# Side-chain substitutions at a nanobody–peroxiredoxin interface

The target was a peroxiredoxin from Pseudomonadota, possibly a single domain of the protein. The site was a helical surface on which basic side chains lay among aromatic and aliphatic ones, and the binder was a 117-residue nanobody (VHH). All structures and binding outcomes described here were computed, not measured.

Target sequence: MNDGGADTAPNPMQLMLSALGACTAITLHMYAGRKQWPLSHVDVDLQLNPEGKPADANQITRSITLHGELDDEQRQRLLQIANACPVHKLLEGKVSIPTALTEAAQA

Starting nanobody: QVQLQESGGGLVQAGGSLRLSCKASGIRDSIWEMTWYRQAPGKERELVALIMDNGGSNTVDSVKGRFTISRDNVQNTVYLEMNNLKPEDTAVYYCNALASETGREYWGQGTQVTVSS

Structure prediction before any mutation:
Amino acid sequence: MNDGGADTAPNPMQLMLSALGACTAITLHMYAGRKQWPLSHVDVDLQLNPEGKPADANQITRSITLHGELDDEQRQRLLQIANACPVHKLLEGKVSIPTALTEAAQA
Amino acid sequence: QVQLQESGGGLVQAGGSLRLSCKASGIRDSIWEMTWYRQAPGKERELVALIMDNGGSNTVDSVKGRFTISRDNVQNTVYLEMNNLKPEDTAVYYCNALASETGREYWGQGTQVTVSS
């Protein structure tokens, strides 16, 4: 049984997916803007392990809808650019998280 | 004058490795995107890999896992590490640079890569 209000805020995994979605959309808009390509809006749908967690790795599916009068070459280039976004590359890589405690300053 | 100079091509046996370099000189503008293309005889020039000024990069599916693009901001040089080469990778490889402010594209003269079976 859930406490009221718990489902109104994103959980930490949804926040991580939102970061990837934002990086994707920002990168696509910046690229298209610099190319002066008519990209009006980007929808990014992200799901973590929609078929259940695979045995060897997690899976994030990313579905991108590009809105605007873009030709096929522009759309294919924007797909390559989505795969180049920095958060995408971070999530694909090996990440180490060295962790330590610090002491609070005495006021 | 702006110049892009590719190097590192050559003849290599299948399964081998090469490292291509592309050094940019004479560009006053910052370079937003550097790209490797290749063109086999009788075929259209095709994208191979790209890298942006923020470090974001990608390689096309046909070479994913075998080719890696990287950039040295100190030397204004982009690299293409090519591993597990196949005869189908035989082509002239071209470096392309896209300037941030002007939007101008610059092309190198190309370097031949030949992969023998």
């Amino acid at each position: 049984m859930n406490d009221g209000g718990a489902d109104t805020a994103p959980n930490p995994m949804q926040l991580m997916l939102s970061a990837l979605g934002a990086c994707t959309a920002i990168t696509l808009h910046m690229y298209a803007g610099r190319k002066q390509w008519p990209l009006s809006h980007v929808d990014v749908d992200l799901q973590l392990n929609p078929e259940g967690k695979p045995a060897d790795a997690n899976q994030i599916t990313r579905s991108i809808t590009l809105h605007g009068e873009l030709d096929d070459e522009q759309r294919q280039r924007l797909l390559q650019i989505a795969n180049a976004c920095p958060v995408h590359k971070l999530l694909e890589g090996k990440v180490s998280i060295p962790t330590a405690l610090t002491e609070a300053a005495q006021a | 004058q702006v110049q892009l100079q590719e190097s590192g091509g050559g003849l290599v046996q299948a399964g081998g490795s090469l490292r291509l370099s592309c050094k940019a000189s004479g560009i006053r503008d910052s370079i937003w995107e550097m790209t490797w293309y290749r063109q086999a005889p009788g075929k259209e020039r095709e994208l191979v890999a790209l890298i942006m000024d923020n470090g974001g990069s990608n390689t096309v599916d046909s070479v994913k896992g075998r080719f890696t693009i990287s950039r040295d901001n100190v030397q204004n040089t982009v690299y293409l590490e090519m591993n597990n080469l196949k005869p189908e990778d035989t082509a002239v490889y071209y470096c392309n640079a896209l300037a941030s402010e002007t939007g101008r594209e610059y092309w190198g003269q190309g370097t031949q890569v030949t992969v023998s079976s």

Residues were numbered sequentially along each chain, without an antibody numbering scheme. In the starting model, binder Trp32 lay against target Met30, Tyr31 and Arg34, while binder Glu33 and Asp53 formed salt bridges with target Arg77 and Arg34, respectively. Each step made two substitutions in the parent sequence, the best nanobody up to that point, so neither could be judged in isolation.

## The loops facing the helical site

Step 1 introduced Thr35Gly in CDR1 and Asp53Ala in CDR2, and predicted affinity was lost as a result. Thr35 had only grazed target Arg77, whereas Asp53 had formed a salt bridge with target Arg34. The variant could not be placed reliably, plausibly because alanine lacks the carboxylate for that bridge.

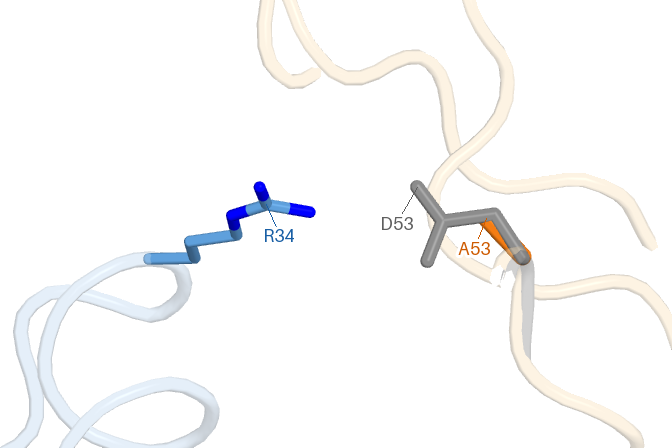
Asp53Ala near target Arg34, overlaid on the parent's pose, with the old side chain gray, the new one orange and target residues blue. Only one of the repeated predictions is pictured each time, with dashes for its possible hydrogen bonds; the text follows the consensus of the predictions, so the two can differ.

Step 2 compared Thr35Val and the CDR3 substitution Glu105Arg with the parent sequence, and the predicted advantage went to the parent. The original residues had lightly touched target Arg77 and Lys35, respectively, and the variant's position was uncertain. Removing a hydroxyl and reversing a negative charge may both have been unfavorable beside basic residues.

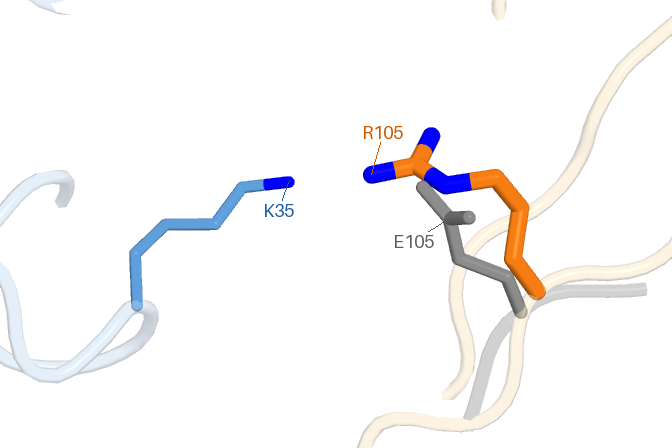
Glu105Arg beside target Lys35.

In step 3, the CDR2 variant carrying Gly56Met and Ser57Asn was predicted to bind more tightly than the parent. Gly56 had scarcely reached target Ala84, but methionine lay against both Ala84 and Thr27, probably burying more nonpolar surface. Asn57 gave up serine's backbone hydrogen bond to target Ala84, only brushing that residue and Lys89. Elsewhere, binder Glu33 gained a salt bridge to target Lys35, and binder Leu50 and Met52 met target Arg77 and Tyr31, respectively. Both substitutions were carried forward.

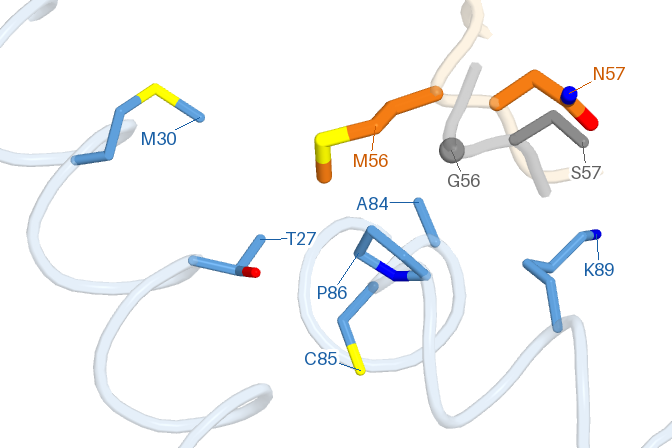
Gly56Met and Ser57Asn with target Thr27, Met30, Ala84, Cys85, Pro86 and Lys89.

In step 4, Asn57His and Ser100Leu were judged likely to be highly detrimental to binding. Asn57 had sat near target Ala84 and Lys89, and Ser100, in CDR3, at the edge of target Arg34. No dependable complex emerged. Larger side chains may have crowded these margins, although such faint contacts did not explain so large a loss.

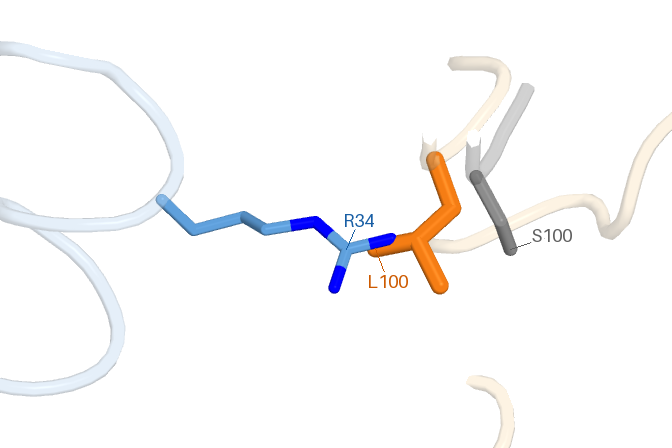
Ser100Leu near target Arg34, overlaid on the parent's pose.

Step 5 made Leu50Pro and Thr59Arg in CDR2, at a large cost in predicted affinity. Leu50 had rested on target Arg77 and Ile81, while Thr59 had just reached target Gln80. The variant had no well-defined binding mode. Proline could have removed hydrophobic contact and distorted the strand, while arginine added positive charge near an already basic site.

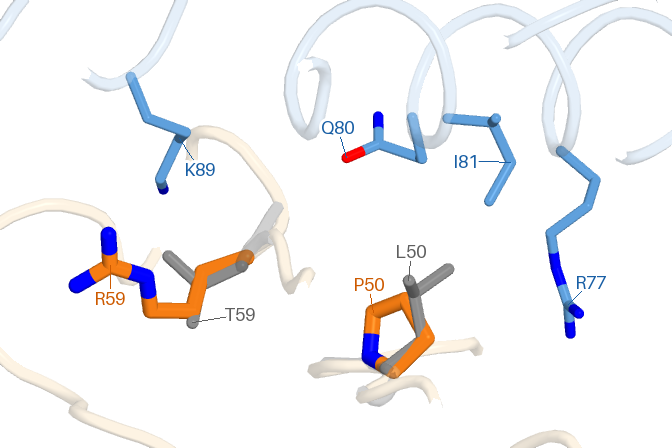
Leu50Pro and Thr59Arg overlaid on the parent's pose, with target Arg77, Gln80, Ile81 and Lys89.

Step 6 set Asn57Ser and Thr59His against the parent, and the prediction favored the parent. The light contacts of Asn57 with target Ala84 and Lys89, and of Thr59 with target Gln80, gave way to an uncertain placement. Serine had been accommodated at position 57 in the starting nanobody, which cast some suspicion on the bulkier histidine.

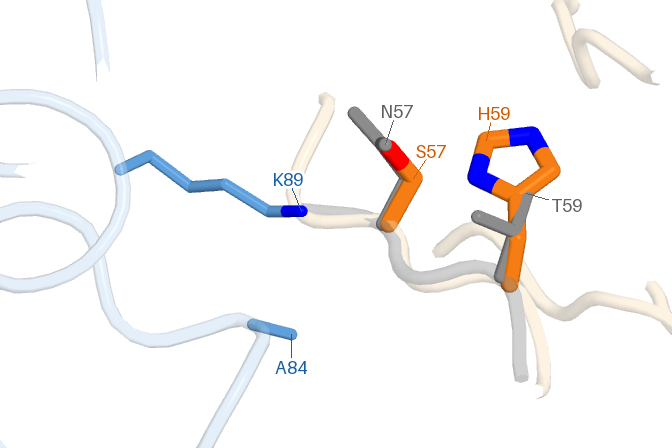
Asn57Ser and Thr59His with target Ala84 and Lys89.

In step 7, the variant with Thr35Asp and Asn58Thr was expected to bind more tightly than the parent. Aspartate turned a marginal contact with target Arg77 into a salt bridge. Thr58 lost asparagine's hydrogen bond to target Gln80 but lay against Gln80, Asn83 and Ala84. Binder Asn57 gained backbone and side-chain hydrogen bonds to target Lys89, and the bridge from binder Asp53 to target Arg34 reappeared, although binder Glu33 released target Lys35. Improved charge pairing was a plausible explanation, and this variant became the parent sequence.

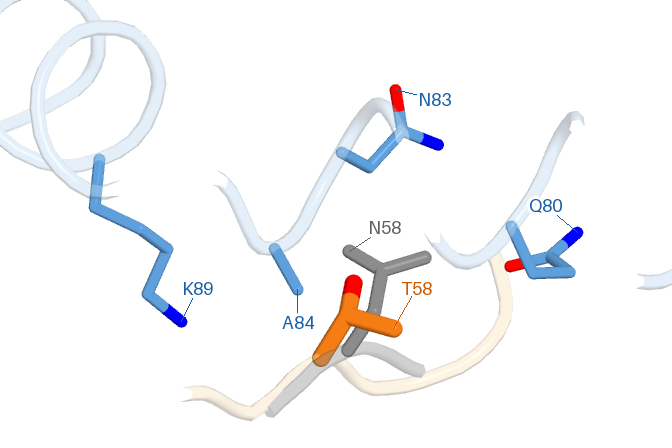
Asn58Thr with target Gln80, Asn83, Ala84 and Lys89.

## CDR2 and the nonpolar surface

In step 8, Met56Asn and Thr58His were predicted to be strongly detrimental to binding. Met56 had covered target Thr27, Ala84 and Pro86, and Thr58 had fitted against target Gln80, Asn83 and Ala84. The variant could not be positioned with confidence. A shorter, polar amide probably suited the first patch poorly, and an imidazole ring may have been too large for the second.

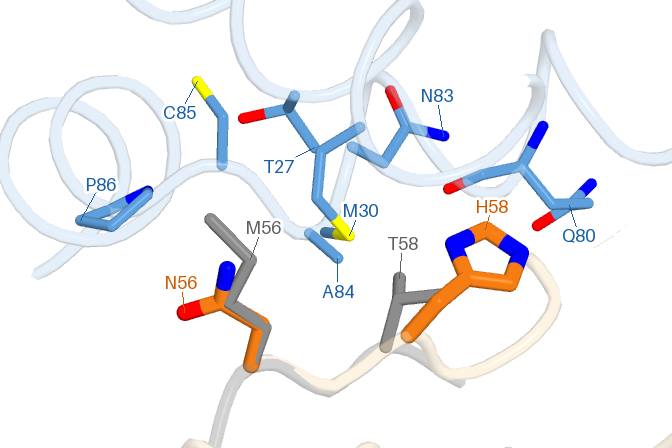
Met56Asn and Thr58His overlaid on the parent's pose, with target Thr27, Met30, Gln80, Asn83, Ala84, Cys85 and Pro86.

Step 9 introduced Glu33Met and Met56Leu, and predicted affinity fell sharply. The nanobody adopted a different pose. Glu33 had hydrogen-bonded to target Tyr31 and paired with target Arg77, whereas Met33 lay against target Arg34. Leu56 met target Gln80 and Ile81 in place of Thr27, Ala84 and Pro86. The shift suggested that the carboxylate, the unbranched methionine or both had helped to fix the orientation.

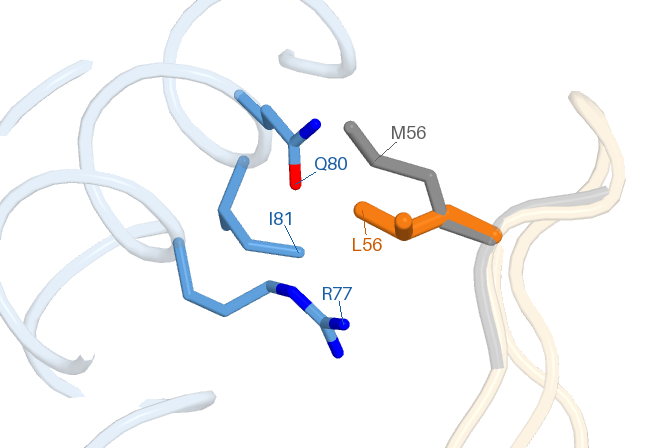
Met56Leu with target Arg77, Gln80 and Ile81, the parent overlaid on the new pose.

Step 10 compared Met52Phe and Thr58Ile with the parent, which held a large predicted advantage. Local partners were unchanged: target Tyr31 and Ile81 for position 52, and target Gln80, Asn83 and Ala84 for position 58. However, the bridge from binder Asp35 to target Arg77 and a hydrogen bond from binder Asn57 to target Lys89 were lost, while binder Glu33 regained target Lys35. The added bulk may have pushed neighboring polar groups out of alignment.

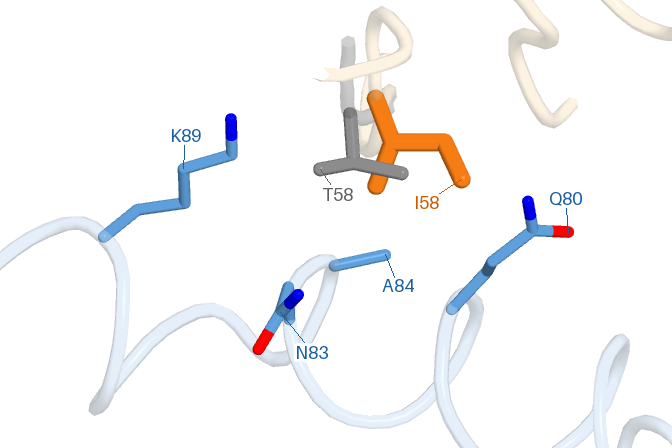
Thr58Ile with target Gln80, Asn83, Ala84 and Lys89.

## The patch around target Tyr31 and Arg77

In step 11, the variant bearing Trp32Phe and Leu50Ile was modelled as a tighter binder than the parent. Tryptophan had by then rested only on target Arg34, whereas the smaller phenyl ring also reached Tyr31 and Lys35, suggesting a closer fit. Ile50 kept leucine's contact with target Ile81 and added Arg77. Binder Glu33 recovered its bridge to target Lys35, although binder Thr58 left target Gln80. Both substitutions were retained.

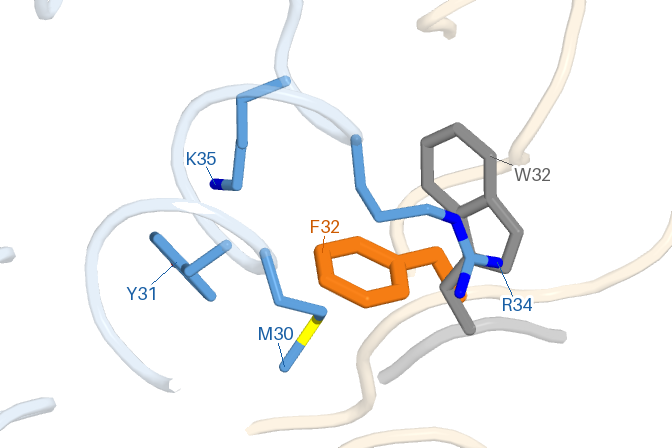
Trp32Phe with target Met30, Tyr31, Arg34 and Lys35.

In step 12, Glu33Gln and Asp53Asn were likely to be very harmful to binding. Glu33 had bridged target Lys35 and Arg77 while hydrogen-bonding to Tyr31, and Asp53 had paired with target Arg34. No reliable arrangement was found for the variant. Because the amides preserved size and hydrogen-bonding capacity, the result pointed to a need for negative charge at one or both positions.

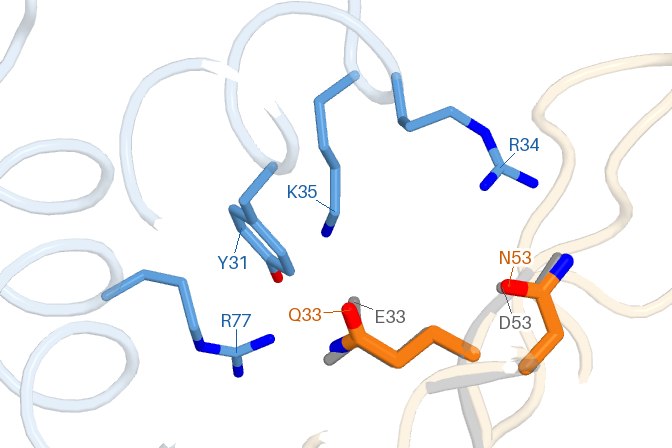
Glu33Gln and Asp53Asn overlaid on the parent's pose, with target Tyr31, Arg34, Lys35 and Arg77.

Step 13 made Glu33Trp and Asp35Glu, and much predicted affinity was lost. Trp33 lay across target Tyr31, Arg34 and Lys35 but could form no salt bridges. Glu35 took over the bonds to target Tyr31 and Lys35, leaving target Arg77 without either former acidic partner. Binder Phe32 lost target Tyr31 and Lys35, and binder Ile50 moved from target Arg77 toward Tyr31. New contacts from binder Leu47 and Leu98 apparently did not compensate.

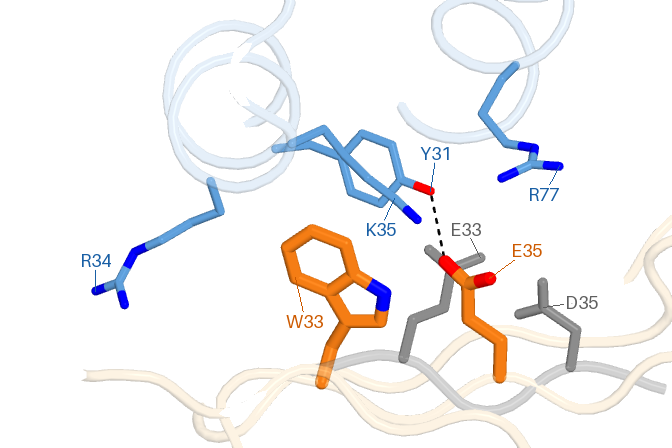
Glu33Trp and Asp35Glu with target Tyr31, Arg34, Lys35 and Arg77.

Step 14 weighed Phe32Trp and Ile50Val against the parent, and predicted binding favored the parent. The restored tryptophan kept target Arg34 but lost Tyr31 and Lys35. Valine, one carbon shorter than isoleucine, kept target Ile81 but lost Arg77, which binder Leu47 now touched. These changes largely undid the contacts gained in step 11, supporting the view that Phe32 and Ile50 together fitted better.

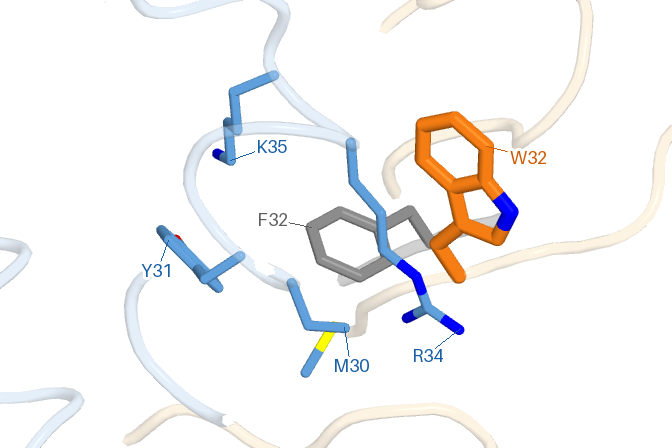
Phe32Trp with target Met30, Tyr31, Arg34 and Lys35.

In step 15, the variant with Asp35Phe and Asp53Phe was expected to bind far less tightly than the parent. The aspartates had formed salt bridges with target Arg77 and Arg34, respectively, and the variant's placement was unresolved. Aromatic rings can stack against arginine, but here they appeared to be poor replacements for compact carboxylates.

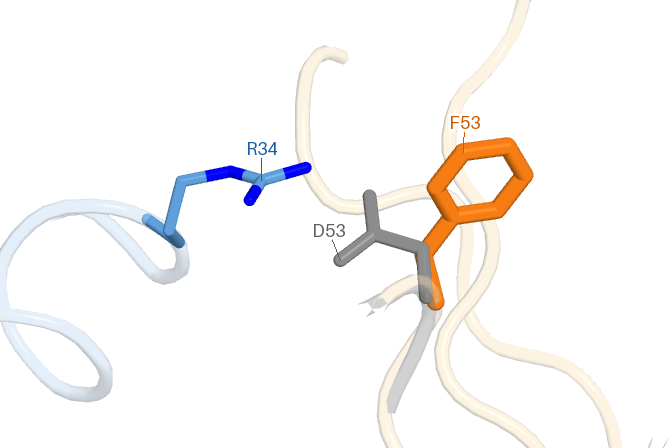
Asp53Phe near target Arg34, overlaid on the parent's pose.

## CDR3 and neighboring interface positions

In step 16, Asp35Arg and Ser100Arg were predicted to be severely detrimental to binding. Asp35 had paired with target Arg77, and Ser100 had skirted target Arg34. The variant yielded no convincing complex. Each substitution put a long, positive side chain near a target arginine, making repulsion and crowding likely causes.

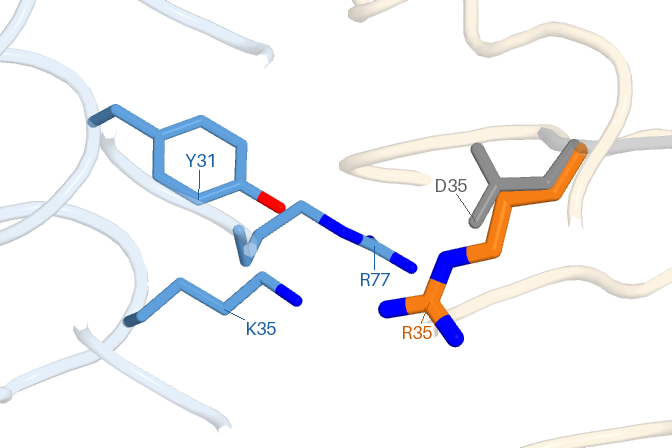
Asp35Arg overlaid on the parent's pose, with target Tyr31, Lys35 and Arg77.

Step 17 introduced Met52Leu and the CDR3 substitution Leu98Gly, and predicted affinity was gained as a result. Leu52 preserved methionine's contact with target Tyr31. Leu98 had lain against target Lys35, whereas glycine made no persistent contact, and binder Met56 lost target Ala84. The contacts therefore did not explain the gain, though a less flexible side chain at 52 or a freer CDR3 might have contributed. This variant became the parent sequence.

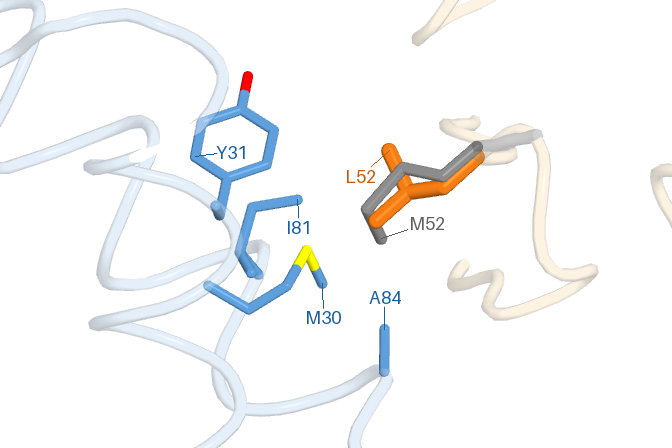
Met52Leu with target Met30, Tyr31, Ile81 and Ala84.

Step 18 compared Asn54Phe and Ser100Leu with the parent, and the prediction strongly favored the parent. Asn54, in CDR2, had grazed target Met30, and Ser100 had grazed target Arg34. No trustworthy pose was obtained. As in steps 4 and 16, enlarging position 100 accompanied a large predicted loss, hinting at limited room, but the partner substitution could have been responsible each time.

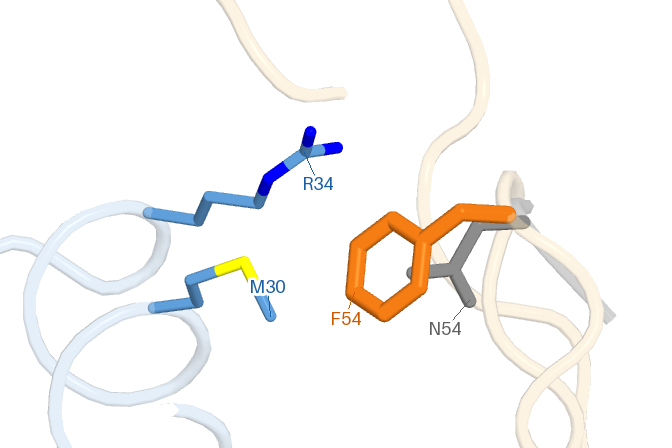
Asn54Phe with target Met30 and Arg34.

## The resulting interface

The best design was the step 17 variant, which was predicted to bind far better than the starting nanobody and had a confidently modelled interface. It carried Trp32Phe, Thr35Asp, Leu50Ile, Met52Leu, Gly56Met, Ser57Asn, Asn58Thr and Leu98Gly.

Final nanobody: QVQLQESGGGLVQAGGSLRLSCKASGIRDSIFEMDWYRQAPGKERELVAIILDNGMNTTVDSVKGRFTISRDNVQNTVYLEMNNLKPEDTAVYYCNAGASETGREYWGQGTQVTVSS

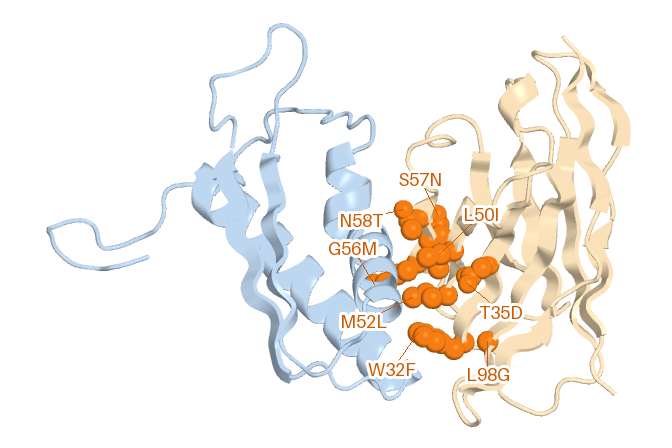
The final complex, with the target pale blue, the nanobody pale orange and side chains differing from the start as orange spheres.

The predictions favored acidic binder residues opposite the target's basic ones: Glu33 for Lys35 and Arg77, Asp35 for Arg77, and Asp53 for Arg34. Hydrogen bonds ran from binder Glu33, Tyr37 and Asn57 to target Tyr31, Arg77 and Lys89, respectively, and framework Lys64 formed a salt bridge with target Glu92.

Around these, the predictions favored moderately sized nonpolar side chains. Binder Phe32 covered target Met30, Tyr31, Arg34 and Lys35, Ile50 met target Arg77 and Ile81, Leu52 met target Tyr31, and the long, unbranched Met56 reached target Thr27 and Pro86. A compact threonine at 58 suited target Asn83 and Ala84.

With the caveat that substitutions came in pairs, the predictions argued against neutralizing binder positions 33, 35 or 53, adding arginine near the basic patch, placing proline at 50, or introducing bulky side chains at 52, 54, 57, 58, 59 or 100.